Minibinder variants against a Prevotellaceae DUF3127 domain-containing protein

The site on this DUF3127 domain-containing protein from Prevotellaceae poses a mixed chemical problem. It consists mostly of strands, where backbone groups available for hydrogen bonding lie beside exposed aromatic rings and long, mainly basic side chains. A binder has to cover the nonpolar surface while accommodating the charges around it.

Target sequence: MIHIEGPIIKILPEKSGISQSGREWRERDVVIEHVTSLQYPKNIVVTFRGAQVDVVNQLGNGDAVGCDISIDTREWQGRWFNAVTGYNLMKLK

Starting minibinder, 92 residues: GGVRIKKRHRRIYARMARMLKALFEDPKAEKEFKRFLKEAKDELEVEAVWLEEDGKLNFIVNGKQLSLDLIEARGDAERAVLLIARVVEANQ

Here is the predicted structure of the unmutated complex.
Amino acid sequence: MIHIEGPIIKILPEKSGISQSGREWRERDVVIEHVTSLQYPKNIVVTFRGAQVDVVNQLGNGDAVGCDISIDTREWQGRWFNAVTGYNLMKLK
Amino acid sequence: GGVRIKKRHRRIYARMARMLKALFEDPKAEKEFKRFLKEAKDELEVEAVWLEEDGKLNFIVNGKQLSLDLIEARGDAERAVLLIARVVEANQ
Repeated sequence: MIHIEGPIIKILPEKSGISQSGREWRERDVVIEHVTSLQYPKNIVVTFRGAQVDVVNQLGNGDAVGCDISIDTREWQGRWFNAVTGYNLMKLK
Repeated sequence: GGVRIKKRHRRIYARMARMLKALFEDPKAEKEFKRFLKEAKDELEVEAVWLEEDGKLNFIVNGKQLSLDLIEARGDAERAVLLIARVVEANQ
């Protein structure tokens, strides 16, 4: 798992739904400028799920945060996409 | 308490099942499916519906964004529509 830190650029609207198993789920995407690239900071979209959404909902644009990310790949109709999931979200001091 | 499906919505859910089955069988059906979604938006009386490039089908119902992952639903269009109907009807 990779650790990133930086300011929140934008918090996207919360999404919800039901999995194929019938479990309700919640998620919220956050655009973070990660500063672990010391010369050229980059924006990354991170998806927070479940209880982590409640942490996101207490934050705002410009807040400095840290989290751990996991990167996975999905395929749909011959198109390949990276999906970034966030964990251990915390506001930095 | 289960979720009841509005009578005026039943026809469009039946069509959606057929359209999803076609989409799961042939990626070339994606354009026609996207055109169907414009009709489904009006028939379901939702604020928006669209298919993302990564296979997520999204609805906005009373200001709330709801989604179904078609990658996970592949192979069972009828179950996918039942889940869609549960989510849409419960939020109207």

Every structure here, and every gain, loss or tie, is computed rather than measured. Each design is made from the baseline, the best design so far. Residues belong to the binder unless assigned to the target.

At the start, binder strand 3 pairs with the backbone of target S16, and helix 3 lies against target I18 and Q20. Helices 1 and 2 and the binder's loops meet target R74, W76, Q77, R79 and F81.

Design 1 is F24Y+S67V+V87I. F24 in helix 1 touches target W76, S67 in strand 3 pairs with the backbone of target S16, and V87 in helix 3 meets target I18. With these mutations, the binder's predicted hold tightens, and this becomes the baseline. Those contacts persist, and V67 adds target K15 and W25, while binder R74 leaves target W76 and K56 nears target R49. Valine suits strands and plausibly covers more nonpolar surface, though its contribution is not isolated.

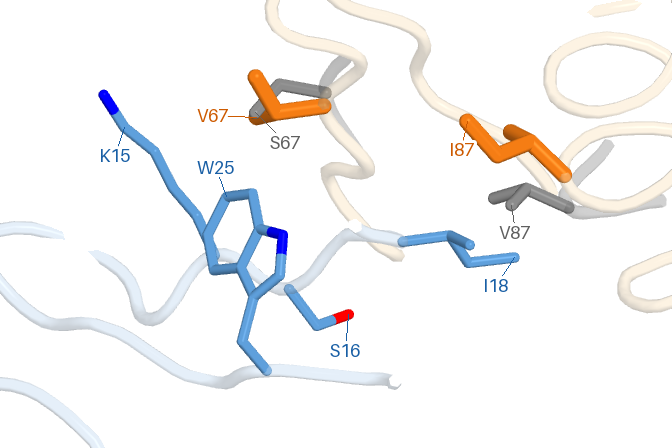
S67V and V87I beside target K15, S16, I18 and W25, with old side chains gray, new ones orange and target residues blue. These views use one predicted model apiece and draw its polar contacts as dashes; only those that persist from model to model count as bonds in the text.

Design 2 is L66G+L70F+E72Q. L66 in strand 3 rests on target S16; in the following loop, L70 meets target W76 and E72 grazes target S19 and Q20. The combination is predicted to hinder binding. F70 keeps target W76 and Q72 hydrogen-bonds to target Q20, but I71 loses the tryptophan and G66 only brushes target I18. Glycine may make the strand too flexible, or phenylalanine may crowd its neighbor.

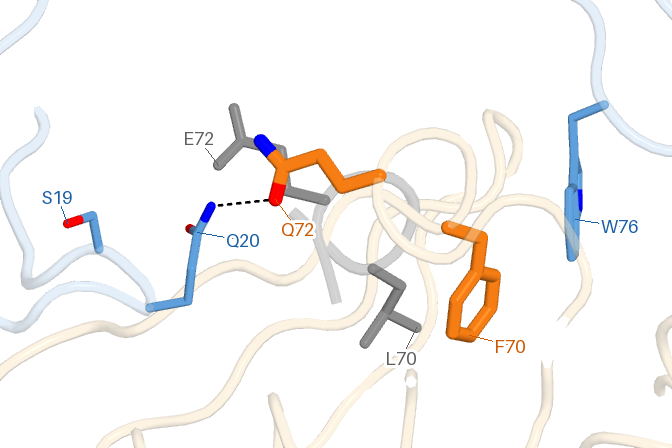
E72Q and L70F with target S19, Q20 and W76.

Design 3 is G55L+V67N+L83Q. G55 in strand 2 grazes target W76, V67 engages target K15, S16 and W25, and L83 in helix 3 skims target I18 through Q20. The variant performs worse than the baseline in the prediction. L55 reaches target W76 and F81, but N67 keeps only target W25, Q83 makes little contact, and positions 65 and 67 both unpair from target S16. Lost strand pairing probably outweighs the added aromatic contact.

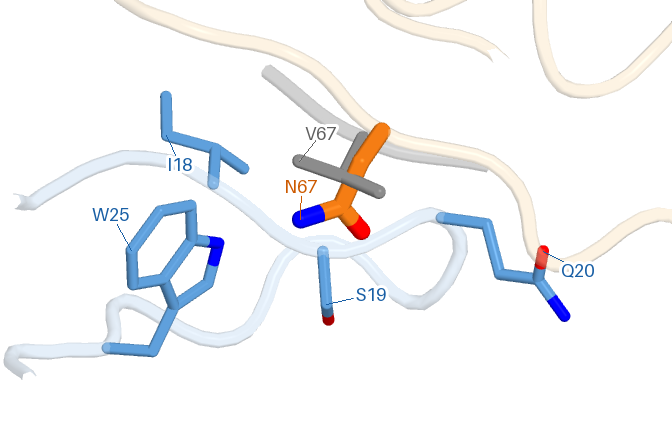
V67N with target I18, S19, Q20 and W25, the old binder overlaid on the new pose.

Design 4 is K56R+I71V. K56 in strand 2 sits near the like charges of target R49 and R74, and loop residue I71 contacts target R74 and W76. Affinity is estimated to be higher than the baseline's, so both mutations carry forward. R56 forms a salt bridge with target E27 despite its positive neighbors, and V71 retains target W76. Arginine's longer reach to the carboxylate may be the reason, although V71 could contribute.

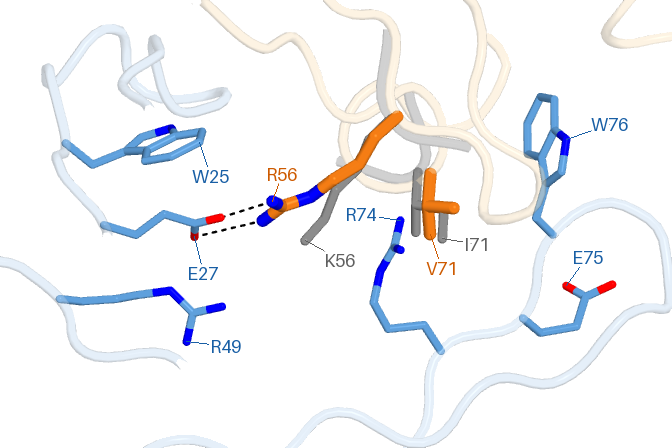
K56R and I71V with target W25, E27, R49, R74 and W76.

Design 5 is E53D, in a loop where glutamate forms a salt bridge with target R79 and leans on target F81. The mutation is computed to be about neutral for binding, and the baseline keeps E53. The shorter aspartate trades those contacts for a backbone hydrogen bond to target R79, apparently an even exchange.

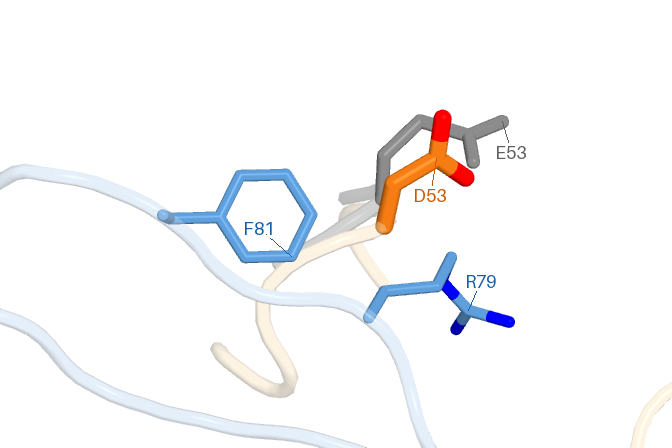
E53D with target R79 and F81.

Design 6 is V67Q, replacing the valine that lies against target K15 and W25 and pairs with target S16. The modelled hold loosens. Q67 keeps target W25 but pairs with target I18 instead, and the salt bridges from E30 to target R79 and from R56 to target E27 disappear. A long polar side chain seems to disturb the alignment of the strands.

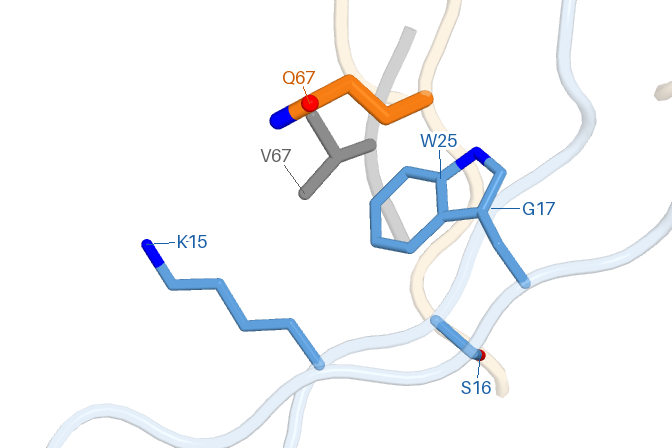
V67Q with target K15, S16, G17 and W25.

Design 7 is G55T+L66V+V67T. G55 skims target W76, L66 touches target S16, and V67 contacts target K15, S16 and W25. For this binder, the set is predicted to hinder binding greatly. The pose shifts: T67 pairs with target I18 and Q20, V66 makes scant contact, T55 meets target W76 and F81, and the salt bridges rearrange. Threonine and valine both favor strands, so strand preference alone appears insufficient to preserve the alignment.

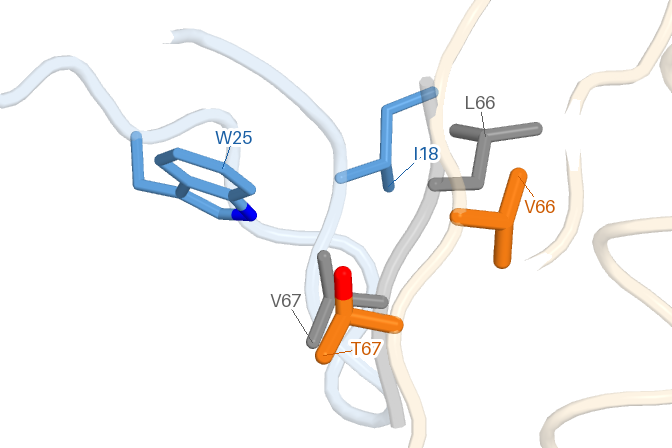
V67T and L66V with target I18 and W25, the old binder overlaid on the new pose.

Design 8 is R74Q+L83A. Binder R74, in a loop, grazes target Q20, and L83 lightly contacts target I18 through Q20. The variant is expected to perform worse than the baseline. Q74 has no lasting contact and A83 only brushes target I18. Binder R79 also loses its hydrogen bond to target Q20, and R86 leaves target I18, suggesting that helix 3 is less well seated.

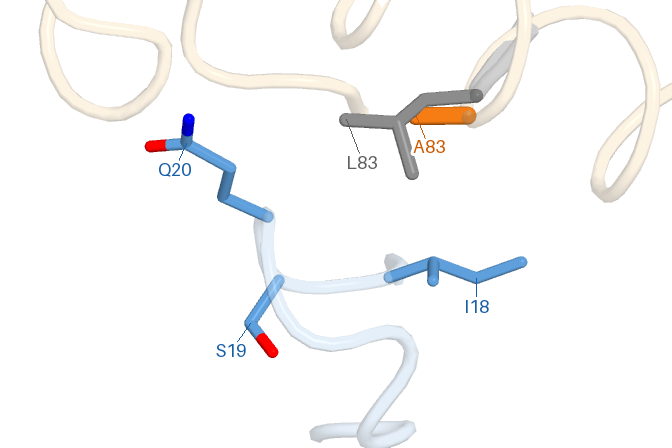
L83A with target I18, S19 and Q20.

Design 9 is E53D+V67S. E53 engages target R79 and F81, and V67 engages target K15, S16 and W25. Estimated affinity is lower than the baseline's. D53 makes a backbone hydrogen bond to target R79, while S67 has only glancing contacts and no strand pairing. Since E53D alone is about neutral, serine is the likely cause, perhaps because it offers so little nonpolar surface.

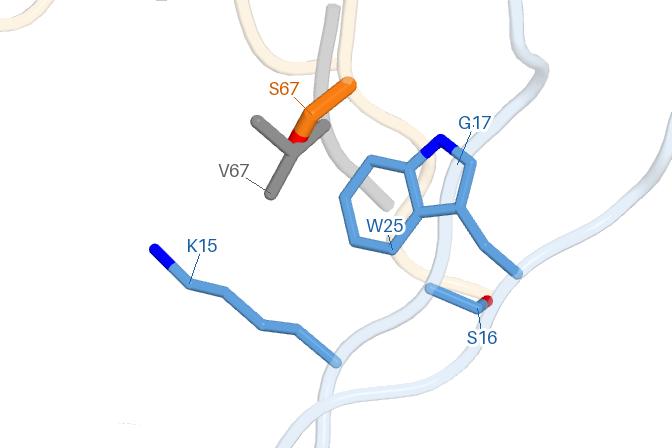
V67S with target K15, S16, G17 and W25.

Design 10 is L83F, at the leucine that skims target I18 through Q20. The mutation is predicted to be unfavorable for binding. F83 settles against target S19 and Q20, but Q65 and L66 lose their contacts around target K15 and S16. The larger ring may gain local contact by levering strand 3 away.

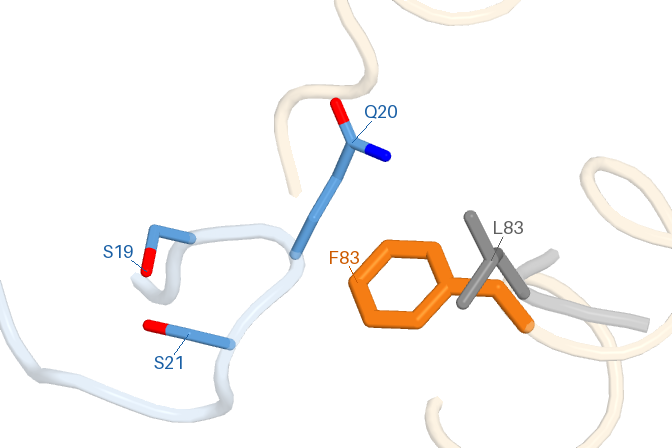
L83F with target S19, Q20 and S21, the old binder overlaid on the new pose.

Design 11 is D54S+V67M. Loop residue D54 has a salt bridge and a backbone hydrogen bond to target R74 and touches target F81; V67 meets target K15, S16 and W25. The computed hold loosens sharply. S54 lacks the salt bridge, M67 loses target K15, and Q65 unpairs from target S16. Removing an acid from this basic patch and lengthening position 67 could both be costly.

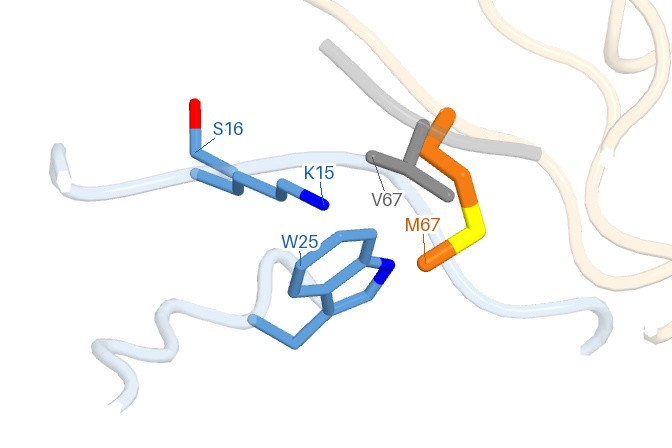
V67M with target K15, S16 and W25.

Design 12 is D54L+V67K, again replacing the aspartate at target R74 and the valine at target K15 and W25. The pair is predicted to hinder binding severely. The binder cannot be placed reliably, so its new contacts are unknown. Losing a negative charge and adding a positive one near target K15 is a possible explanation.

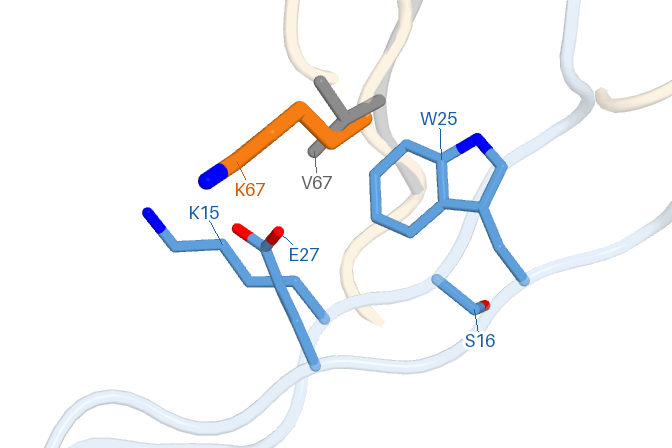
V67K with target K15, S16, W25 and E27, the variant overlaid on the earlier design's pose.

Design 13 is V67L+E72R. V67 contacts target K15, S16 and W25, and E72 brushes target S19 and Q20. Against the target, the modelled variant performs worse than the baseline. L67 keeps valine's contacts and adds backbone pairing with target I18, while R72 grazes target Q20. The contacts do not explain the decline.

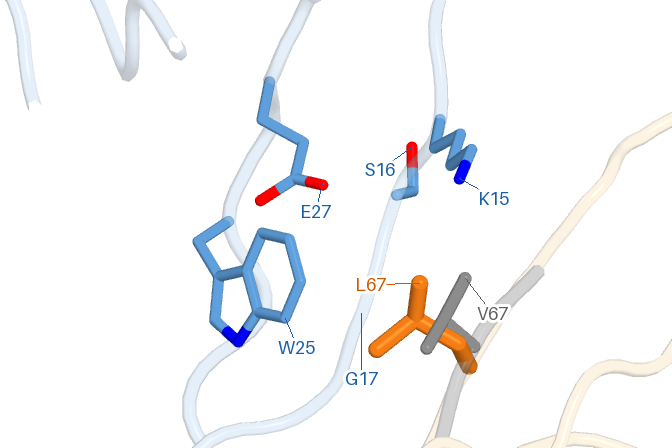
V67L with target K15, S16, G17, W25 and E27.

Design 14 is Q65I, in strand 3, where glutamine lies along target K15 and pairs with target S16. Affinity is estimated to be higher, making this the baseline. I65 preserves those contacts and adds target P13, and R56 is no longer near the like charge of target K15. A branched nonpolar side chain probably suits both the strand and the proline ring.

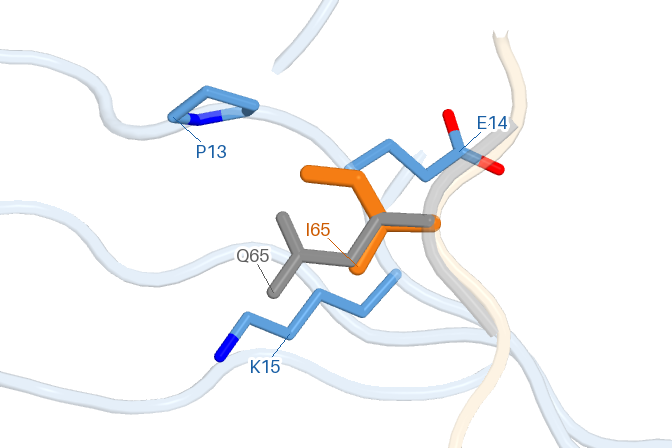
Q65I with target P13, E14 and K15.

Design 15 is A22P, at a helix 1 position with no persistent target contact. The mutation is computed to be favorable for binding and joins the baseline. P22 also stays off the target. Elsewhere, L83 settles onto target I18, while E30 loses target R79 and L66 loses target S16. Any benefit appears indirect, and the contacts leave it unexplained.

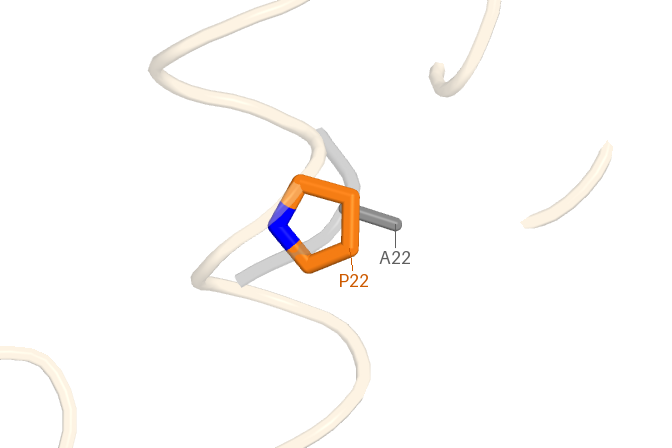
A22P, with no target residue near enough to draw.

Design 16 is L68P+I87M. L68 in strand 3 grazes target I18 and Q20, and I87 rests on target I18. The predicted hold loosens greatly, and no dependable pose emerges. Proline lacks an amide hydrogen and may break the strand, although methionine's share cannot be separated.

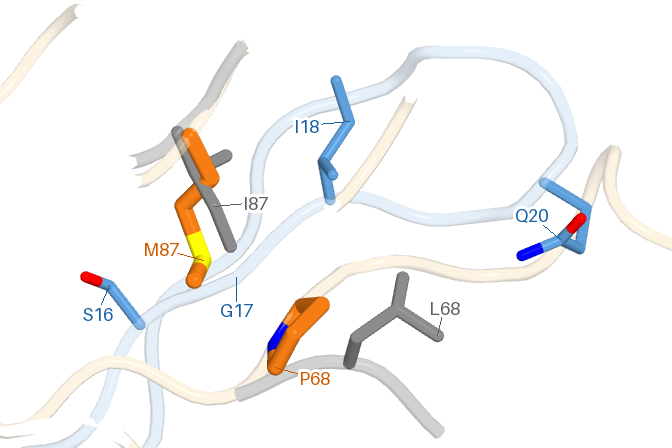
L68P and I87M with target S16, G17, I18 and Q20, the variant overlaid on the earlier design's pose.

Design 17 is R86N, in helix 3, where arginine lies across target I18 and hydrogen-bonds to the backbone of target G22. The mutation is expected to hinder binding strongly. N86 scarcely reaches target I18, and E53, D54 and E72 lose polar contacts. Asparagine seems too short to replace either arginine's aliphatic stem or its hydrogen-bonding tip.

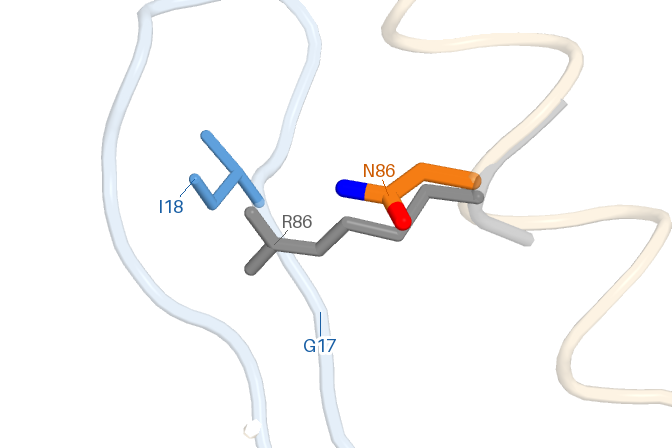
R86N with target G17 and I18, the old binder overlaid on the new pose.

Design 18 is L83T, at a leucine that now sits against target I18 and Q20. The variant is predicted to perform far worse than the baseline. T83 retains only target I18, although E30 and E53 gain contacts with target R79. Together with L83F, this suggests that leucine's size and aliphatic shape both matter.

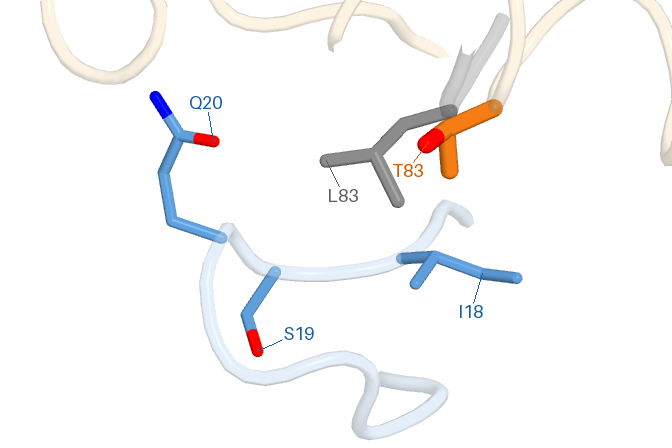
L83T with target I18, S19 and Q20.

Design 19 is L23N+P27N+G55W. L23 in helix 1 contacts target W76 and Q77, P27 in helix 2 meets target Q77, and G55 skims target R74 and W76. Estimated affinity is far lower than the baseline's. Neither asparagine maintains contact. W55 reaches target W76, but Y24 loses it, and E53 leaves target R79 and F81. Added polarity and bulk likely dismantle the nonpolar enclosure of that target tryptophan.

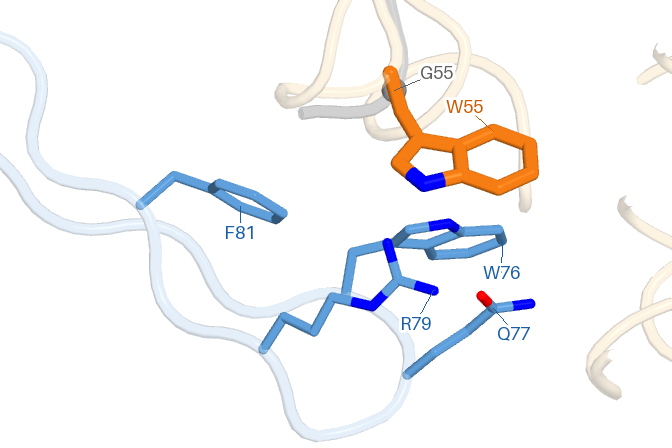
G55W with target W76, Q77, R79 and F81.

The best overall is design 15, which carries A22P+F24Y+K56R+Q65I+S67V+I71V+V87I. It is predicted to bind far better than the start, and its interface is modelled with confidence.

Final sequence: GGVRIKKRHRRIYARMARMLKPLYEDPKAEKEFKRFLKEAKDELEVEAVWLEEDGRLNFIVNGKILVLDLVEARGDAERAVLLIARIVEANQ

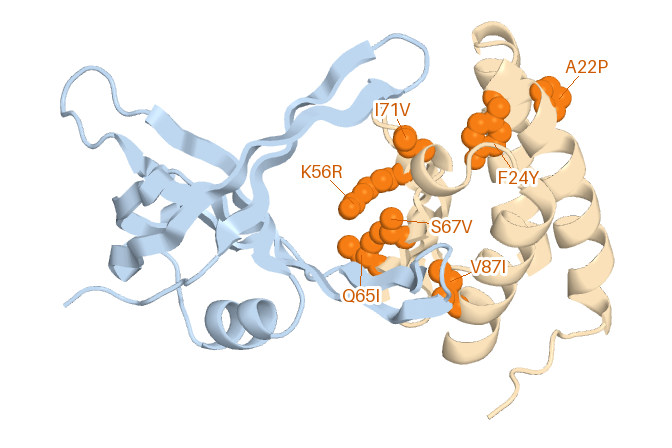
The final complex, with the target pale blue, the binder pale orange and side chains that differ from the start as orange spheres.

The predictions favor a binder strand paired with target S16, with branched nonpolar side chains, I65 and V67, covering target P13, K15 and W25. They favor enclosing target W76 with L23, Y24, L70 and V71, with P27 beside target Q77. Target I18 is best served by aliphatic L83 and I87 and by the long R86, which also reaches the backbone of target G22. The preferred charges are complementary: R56 at target E27, D54 and D69 near target R74, and either acid at position 53 beside target R79.

The predictions argue against polar residues at 67, an aromatic or small polar residue at 83, and a short one at 86. On the less certain evidence of combined mutations, they also disfavor longer side chains at 67, glycine or proline within strand 3, losing the acid at 54, enlarging G55, and polar replacements at 23 and 27. New local contacts tend not to pay when they come at the expense of pairing with target S16.